# Design review: a minibinder against a bacterial DUF4160 domain-containing protein

Target sequence: MGTVYRLGKLRIVVYAGDHAPPHFHIQGPGYALAVAIESMEIIAGSTQARGYDEAMRWAVENQATIRAAWDRLNGELR

Starting binder: SIYKRYISFLENLLQLVDNNPGITKAQVKAFIQAKMKEVKNIDPDLFDMLDNLEEMLDDIDEDELPDFIKMAKQLREVEKRLLAIAESQ

Predicted complex (target, then binder):
Amino acid sequence: MGTVYRLGKLRIVVYAGDHAPPHFHIQGPGYALAVAIESMEIIAGSTQARGYDEAMRWAVENQATIRAAWDRLNGELR
Amino acid sequence: SIYKRYISFLENLLQLVDNNPGITKAQVKAFIQAKMKEVKNIDPDLFDMLDNLEEMLDDIDEDELPDFIKMAKQLREVEKRLLAIAESQ
Repeated sequence: MGTVYRLGKLRIVVYAGDHAPPHFHIQGPGYALAVAIESMEIIAGSTQARGYDEAMRWAVENQATIRAAWDRLNGELR
Repeated sequence: SIYKRYISFLENLLQLVDNNPGITKAQVKAFIQAKMKEVKNIDPDLFDMLDNLEEMLDDIDEDELPDFIKMAKQLREVEKRLLAIAESQ
């Protein structure tokens, strides 16, 4: 399971089988985007989604949790 | 790659929606579940992505299906960008 945070129908998700750059997804009805874990910069998708600011605030405050999830799912053995 | 496999699924889903203007949430769910059964124990990474997609569908009401489809269109574009980055390495 790759969900690390939920705010209503919005989710922050990390997937297995993914590669460089290390990233996470913010997904919800009407929007999807990918964000680089180390820089917190948008790789792709729209920042106009409702709840984006709140999700990104959580992500910045919890970067280590997201990084740990990435490493667990996509670490050296994958 | 996982990107290509997920993009392929998303394109097939969006084609199904385009061909069926009255499509229901149940029909979309059945389409996702059929692929999940096909790839179970064969493609665990794709299975996990589809499982998340199905869970997100379960969280919405029937009248929110257009928003779910909009998300799927954006997911397709996000995955295409990730694929392009991966191929540049």

All structures and binding effects described here were computed, not measured.

## Leu82→Ser

The predicted outcome of Leu82→Ser was a loss of binding, so the starting design remained the template, the best design so far. In the binder's fourth helix, leucine had rested against target His23, Ala34 and Ile43. Serine only grazed target His19, His23 and His25, probably leaving a partly nonpolar patch uncovered.

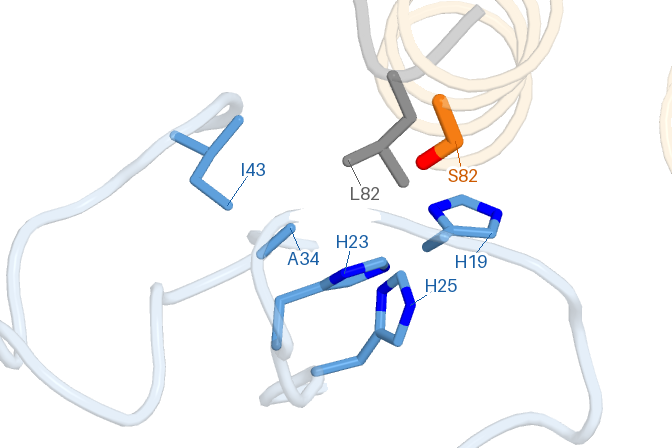
Leu82→Ser, with the old side chain gray, the new one orange, and target His19, His23, His25, Ala34 and Ile43 blue. Dashes in these pictures mark polar contacts in a single prediction; the text goes by what most predictions agree on, which may be fewer bonds.

## Asp67→Phe

With Asp67→Phe, the modelled complex was about as stable as before, and the template kept aspartate. Both residues lay against target Pro29 and made a backbone-to-backbone hydrogen bond with Gly30, an interaction that seemingly needed no particular side chain.

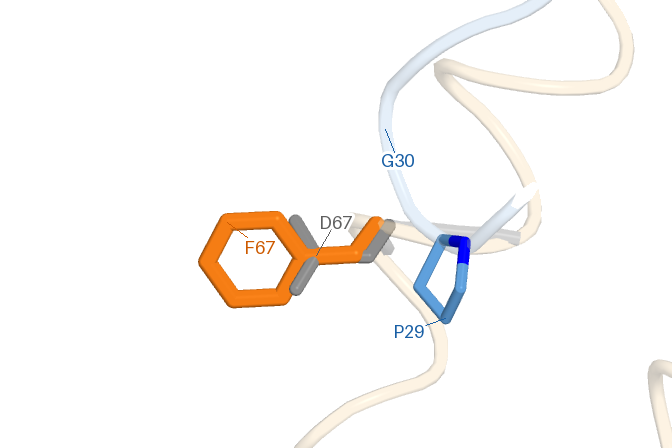
Asp67→Phe beside target Pro29 and Gly30.

## Gln74→Thr

Following Gln74→Thr, the binder was predicted to hold about as tightly as the template, which stayed unchanged. Glutamine had hydrogen-bonded to the target backbone at Gly30 and Ala32 and touched Tyr31 and Ala32. The shorter threonine kept only the packing against Ala32, suggesting that those bonds added little net stability.

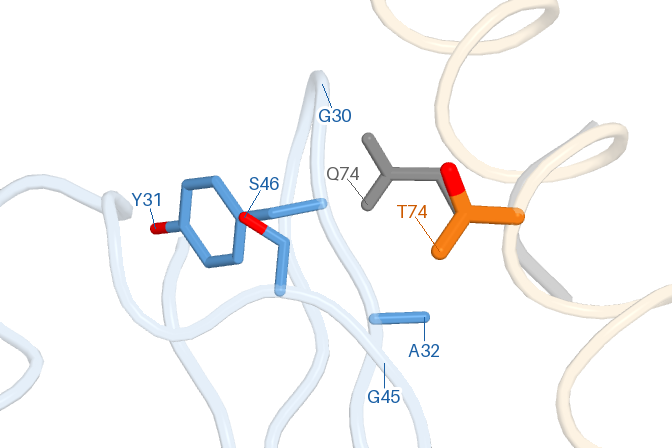
Gln74→Thr near target Gly30, Tyr31 and Ala32.

## Ile85→Val

Ile85→Val produced no real change in computed binding and was not adopted. Both branched, nonpolar side chains met target Pro21, so isoleucine's extra carbon appeared dispensable.

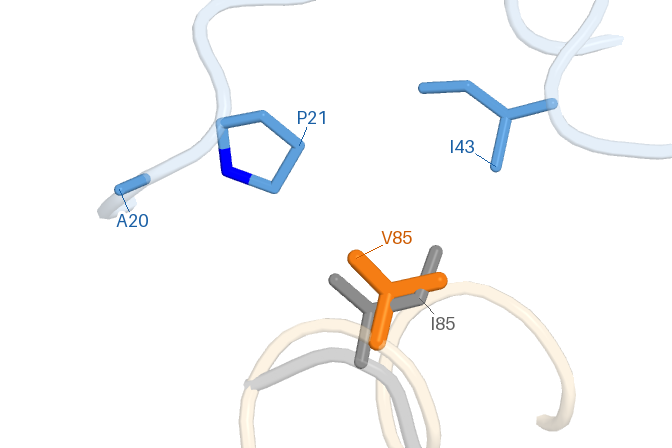
Ile85→Val with target Ala20, Pro21 and Ile43.

## Lys70→Leu

Once the binder acquired Lys70→Leu, the predicted complex was more stable, and this variant became the template. Both residues leaned on target Gly30. Glycine leaves its backbone accessible, and leucine may have covered it without the cost of drawing a polar group away from water. Elsewhere, binder Asn52 gained a hydrogen bond to target Thr3, and binder Tyr3 reached target Gly17.

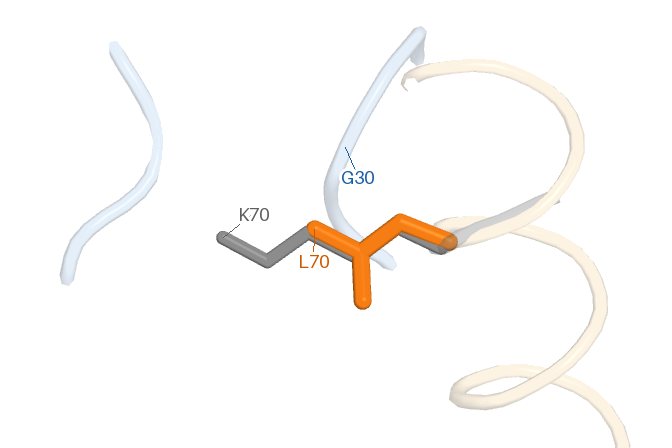
Lys70→Leu next to target Gly30.

## Leu75→Lys

After Leu75→Lys, the binder was expected to bind less tightly, and leucine stayed. Lysine preserved the contact with target Ala32 and added hydrogen bonds to Tyr15 and Gln27. These probably failed to repay the cost of placing a charge within the interface.

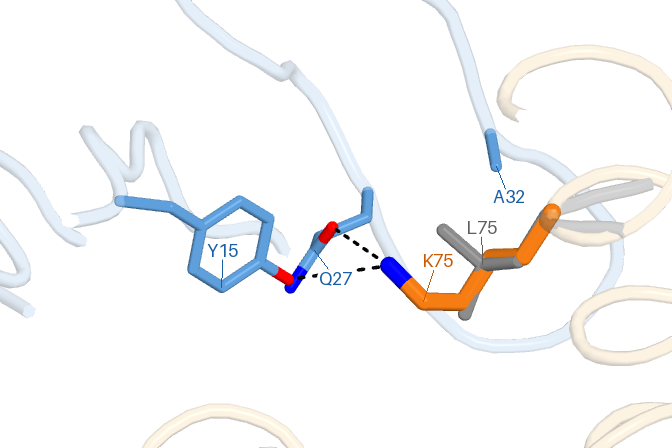
Leu75→Lys among target Tyr15, Gln27 and Ala32.

## Ile60→Leu

The result of Ile60→Leu was essentially unchanged predicted binding, so the template stood. In this binder loop, leucine retained isoleucine's contact with target Pro29 and also reached Lys9. Either nonpolar shape seemed adequate.

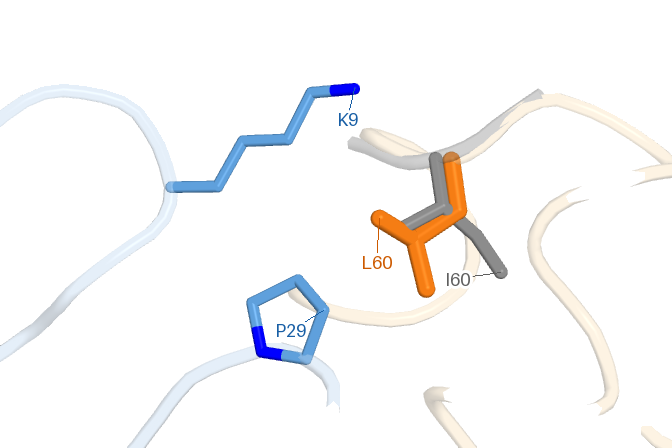
Ile60→Leu alongside target Lys9 and Pro29.

## Asp59→Tyr

With Asp59→Tyr, the modelled complex was far less stable, and the variant was dropped. Aspartate, in the binder's third helix, had formed salt bridges with target Arg6 and Arg11. Tyrosine lay against both and hydrogen-bonded to Arg6, but a neutral ring apparently could not replace a negative charge at this basic patch.

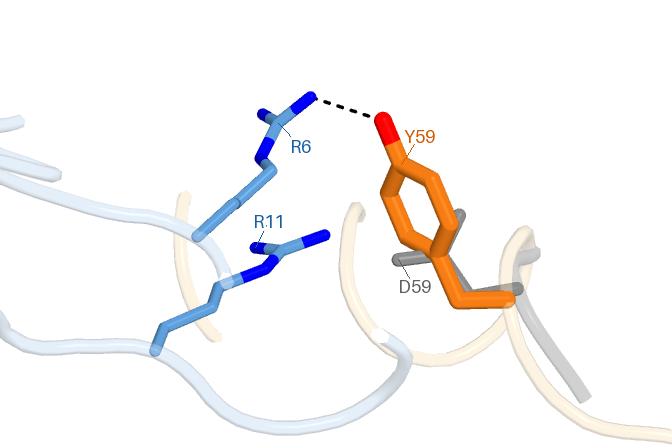
Asp59→Tyr facing target Arg6 and Arg11.

## Leu70→Gln

Following Leu70→Gln, predicted binding was weaker, so leucine was retained. Glutamine still touched target Gly30, but binder Tyr3 lost contact with target Gly17, and binder Asn52 with target Thr3 and Val13. Like the comparison with lysine, this suggested a preference for a nonpolar side chain here.

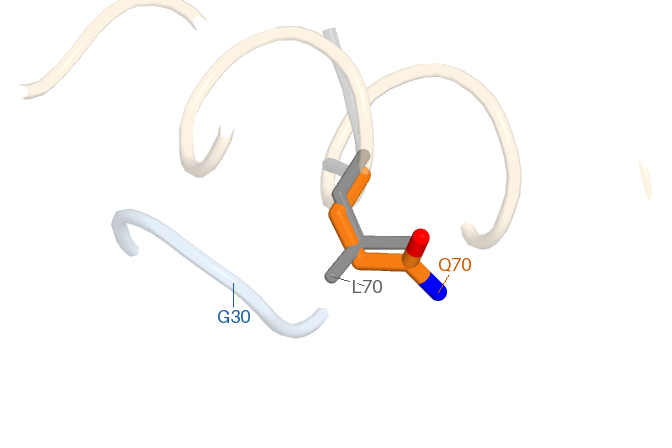
Leu70→Gln beside target Gly30.

## Ser1→Arg

The computed effect of Ser1→Arg was a loss of binding, and serine remained. Either residue at the binder's amino terminus only brushed target Asp18, and arginine formed no salt bridge. The cost may have been indirect, since binder Tyr3 lost its contact with target Gly17 and its hydrogen bond to the Asp18 backbone.

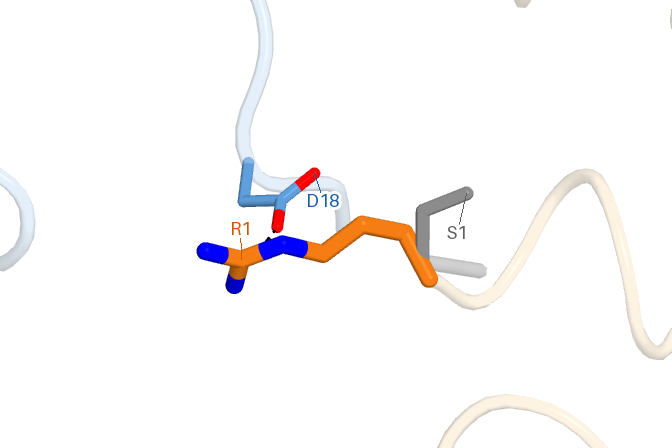
Ser1→Arg near target Asp18.

## Leu70→Arg

When the binder took on Leu70→Arg, the complex was predicted to be less stable, and the template was unchanged. Arginine scarcely reached target Gly30, which leucine had covered, and hydrogen bonds from binder Tyr3 and Asn52 switched partners. A long, charged side chain plausibly favored solvent over this surface.

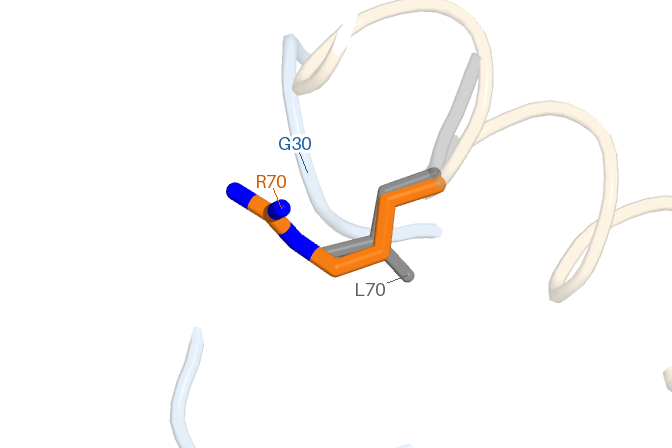
Leu70→Arg with target Gly30.

## Asn52→Asp

After Asn52→Asp, the modelled binder held about as tightly as the template, which kept asparagine. Asparagine had hydrogen-bonded to target Thr3, Tyr15 and Gln27 and rested against Val13 and Tyr15. Aspartate preserved only the Tyr15 interactions, so the others may have been minor, or offset by attraction to nearby target Arg11.

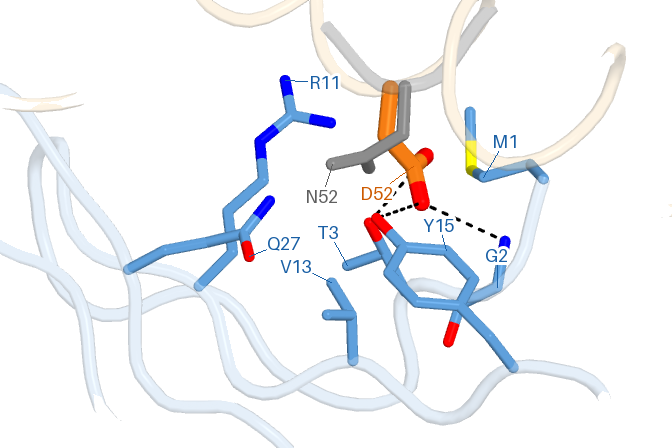
Asn52→Asp amid target Thr3, Arg11, Val13, Tyr15 and Gln27.

## Met49→Phe

The predicted outcome of Met49→Phe was a gain in binding, and it joined Leu70 in the template. Both residues contacted target Tyr15, but a rigid aromatic ring may have matched the tyrosine better than flexible methionine did. The binder's first helix also engaged further: Tyr3 reached target His23, while binder Tyr6 met target Tyr15 and hydrogen-bonded to the Ala16 backbone.

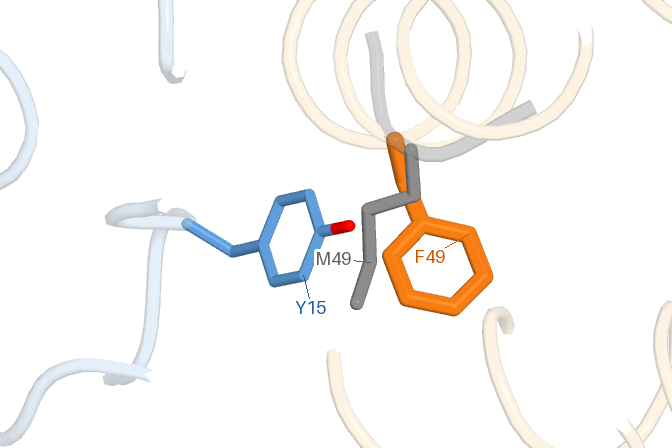
Met49→Phe against target Tyr15.

## Val78→Phe

With Val78→Phe, the computed complex was much less stable, so valine stayed. Valine had fitted against target Leu33, Ala34 and Ala44. Phenylalanine exchanged Ala34 for Ala32 and Gly45, while binder Arg81 lost contact with target Ala44. The ring was probably too bulky for the fourth helix to sit closely on these strands and loop.

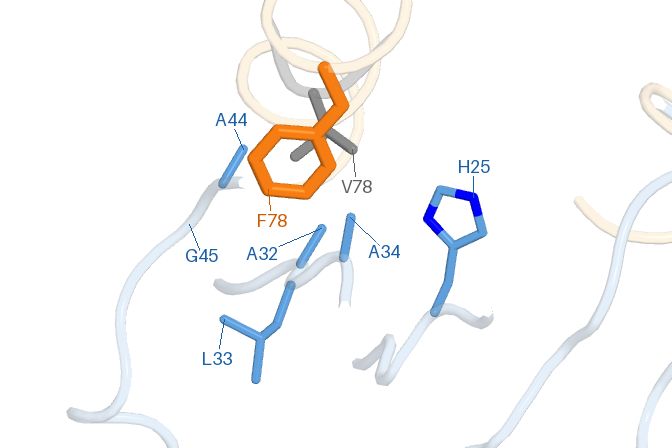
Val78→Phe over target Ala32, Leu33, Ala34, Ala44 and Gly45.

## Asp45→Ile

Following Asp45→Ile, expected affinity was about that of the template, and the substitution was not carried forward. Both side chains touched target Ala16, suggesting little preference between acidic and nonpolar chemistry there.

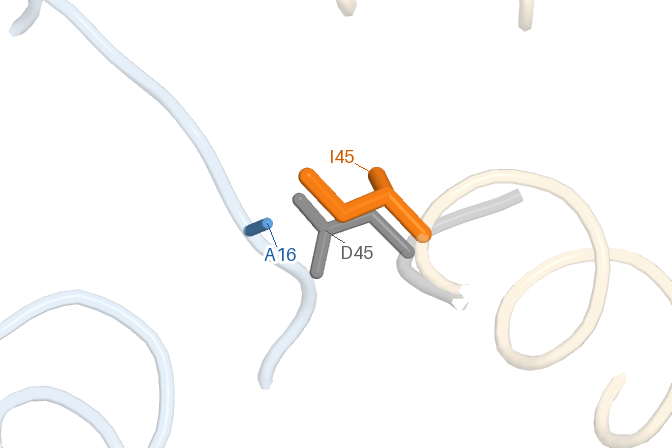
Asp45→Ile next to target Ala16.

## Ala86→Lys

Ala86→Lys led to a predicted loss of binding and was set aside. Alanine had sat against target His19, whereas lysine met target Asp18 without forming a salt bridge. A small side chain may have fitted this target loop better.

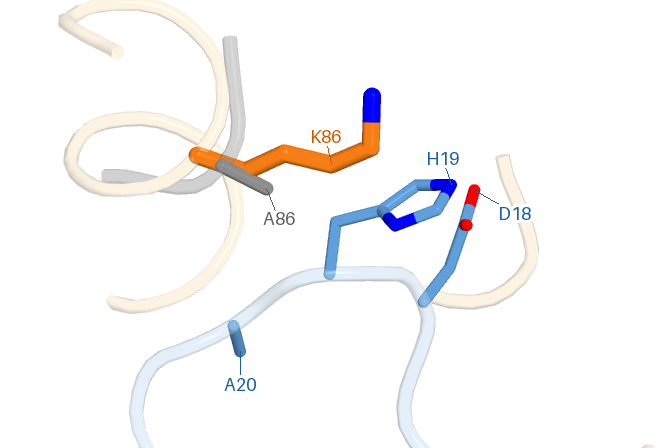
Ala86→Lys beside target Asp18, His19 and Ala20.

## Lys70→Leu + Met49→Phe

The best design carried Lys70→Leu + Met49→Phe. Its predicted binding was far better than that of the starting binder, and its interface was modelled with confidence.

Final binder: SIYKRYISFLENLLQLVDNNPGITKAQVKAFIQAKMKEVKNIDPDLFDFLDNLEEMLDDIDEDELPDFILMAKQLREVEKRLLAIAESQ

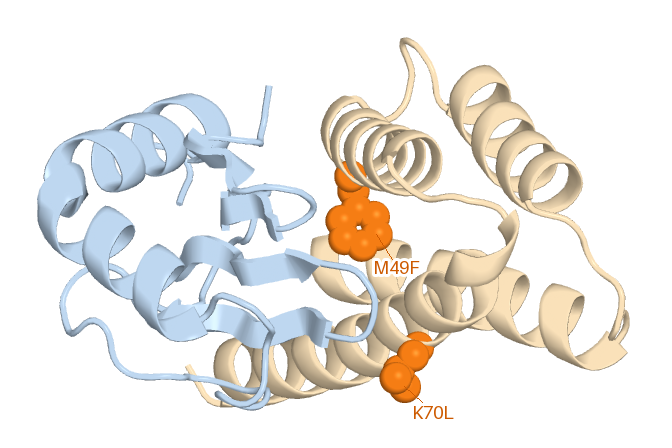
The whole final complex, with the target pale blue, the binder pale orange, and the side chains from Lys70→Leu + Met49→Phe as orange spheres.

## What the predictions favored for this target

The predictions favored a helix laying moderately sized nonpolar side chains across the target: binder Leu70 on target Gly30, Leu75 on Ala32, Val78 on Leu33, Ala34 and Ala44, and Leu82 on His23 and Ile43. On the binder's third helix, they favored aromatic Phe49 against target Tyr15 and acidic Asp59 near target Arg6 and Arg11. In the final model, Asp59 paired with Arg11, binder Glu55 with both arginines, and binder Glu64 with target Lys9, although neither glutamate was varied.

Binder positions 45, 52, 60, 67, 74 and 85 each tolerated the one substitution tried. The changes most strongly disfavored were a bulky ring at 78 and a neutral aromatic in place of the acid at 59. The predictions also argued against serine at 82, polar or charged side chains at 70, and basic residues at 1, 75 or 86.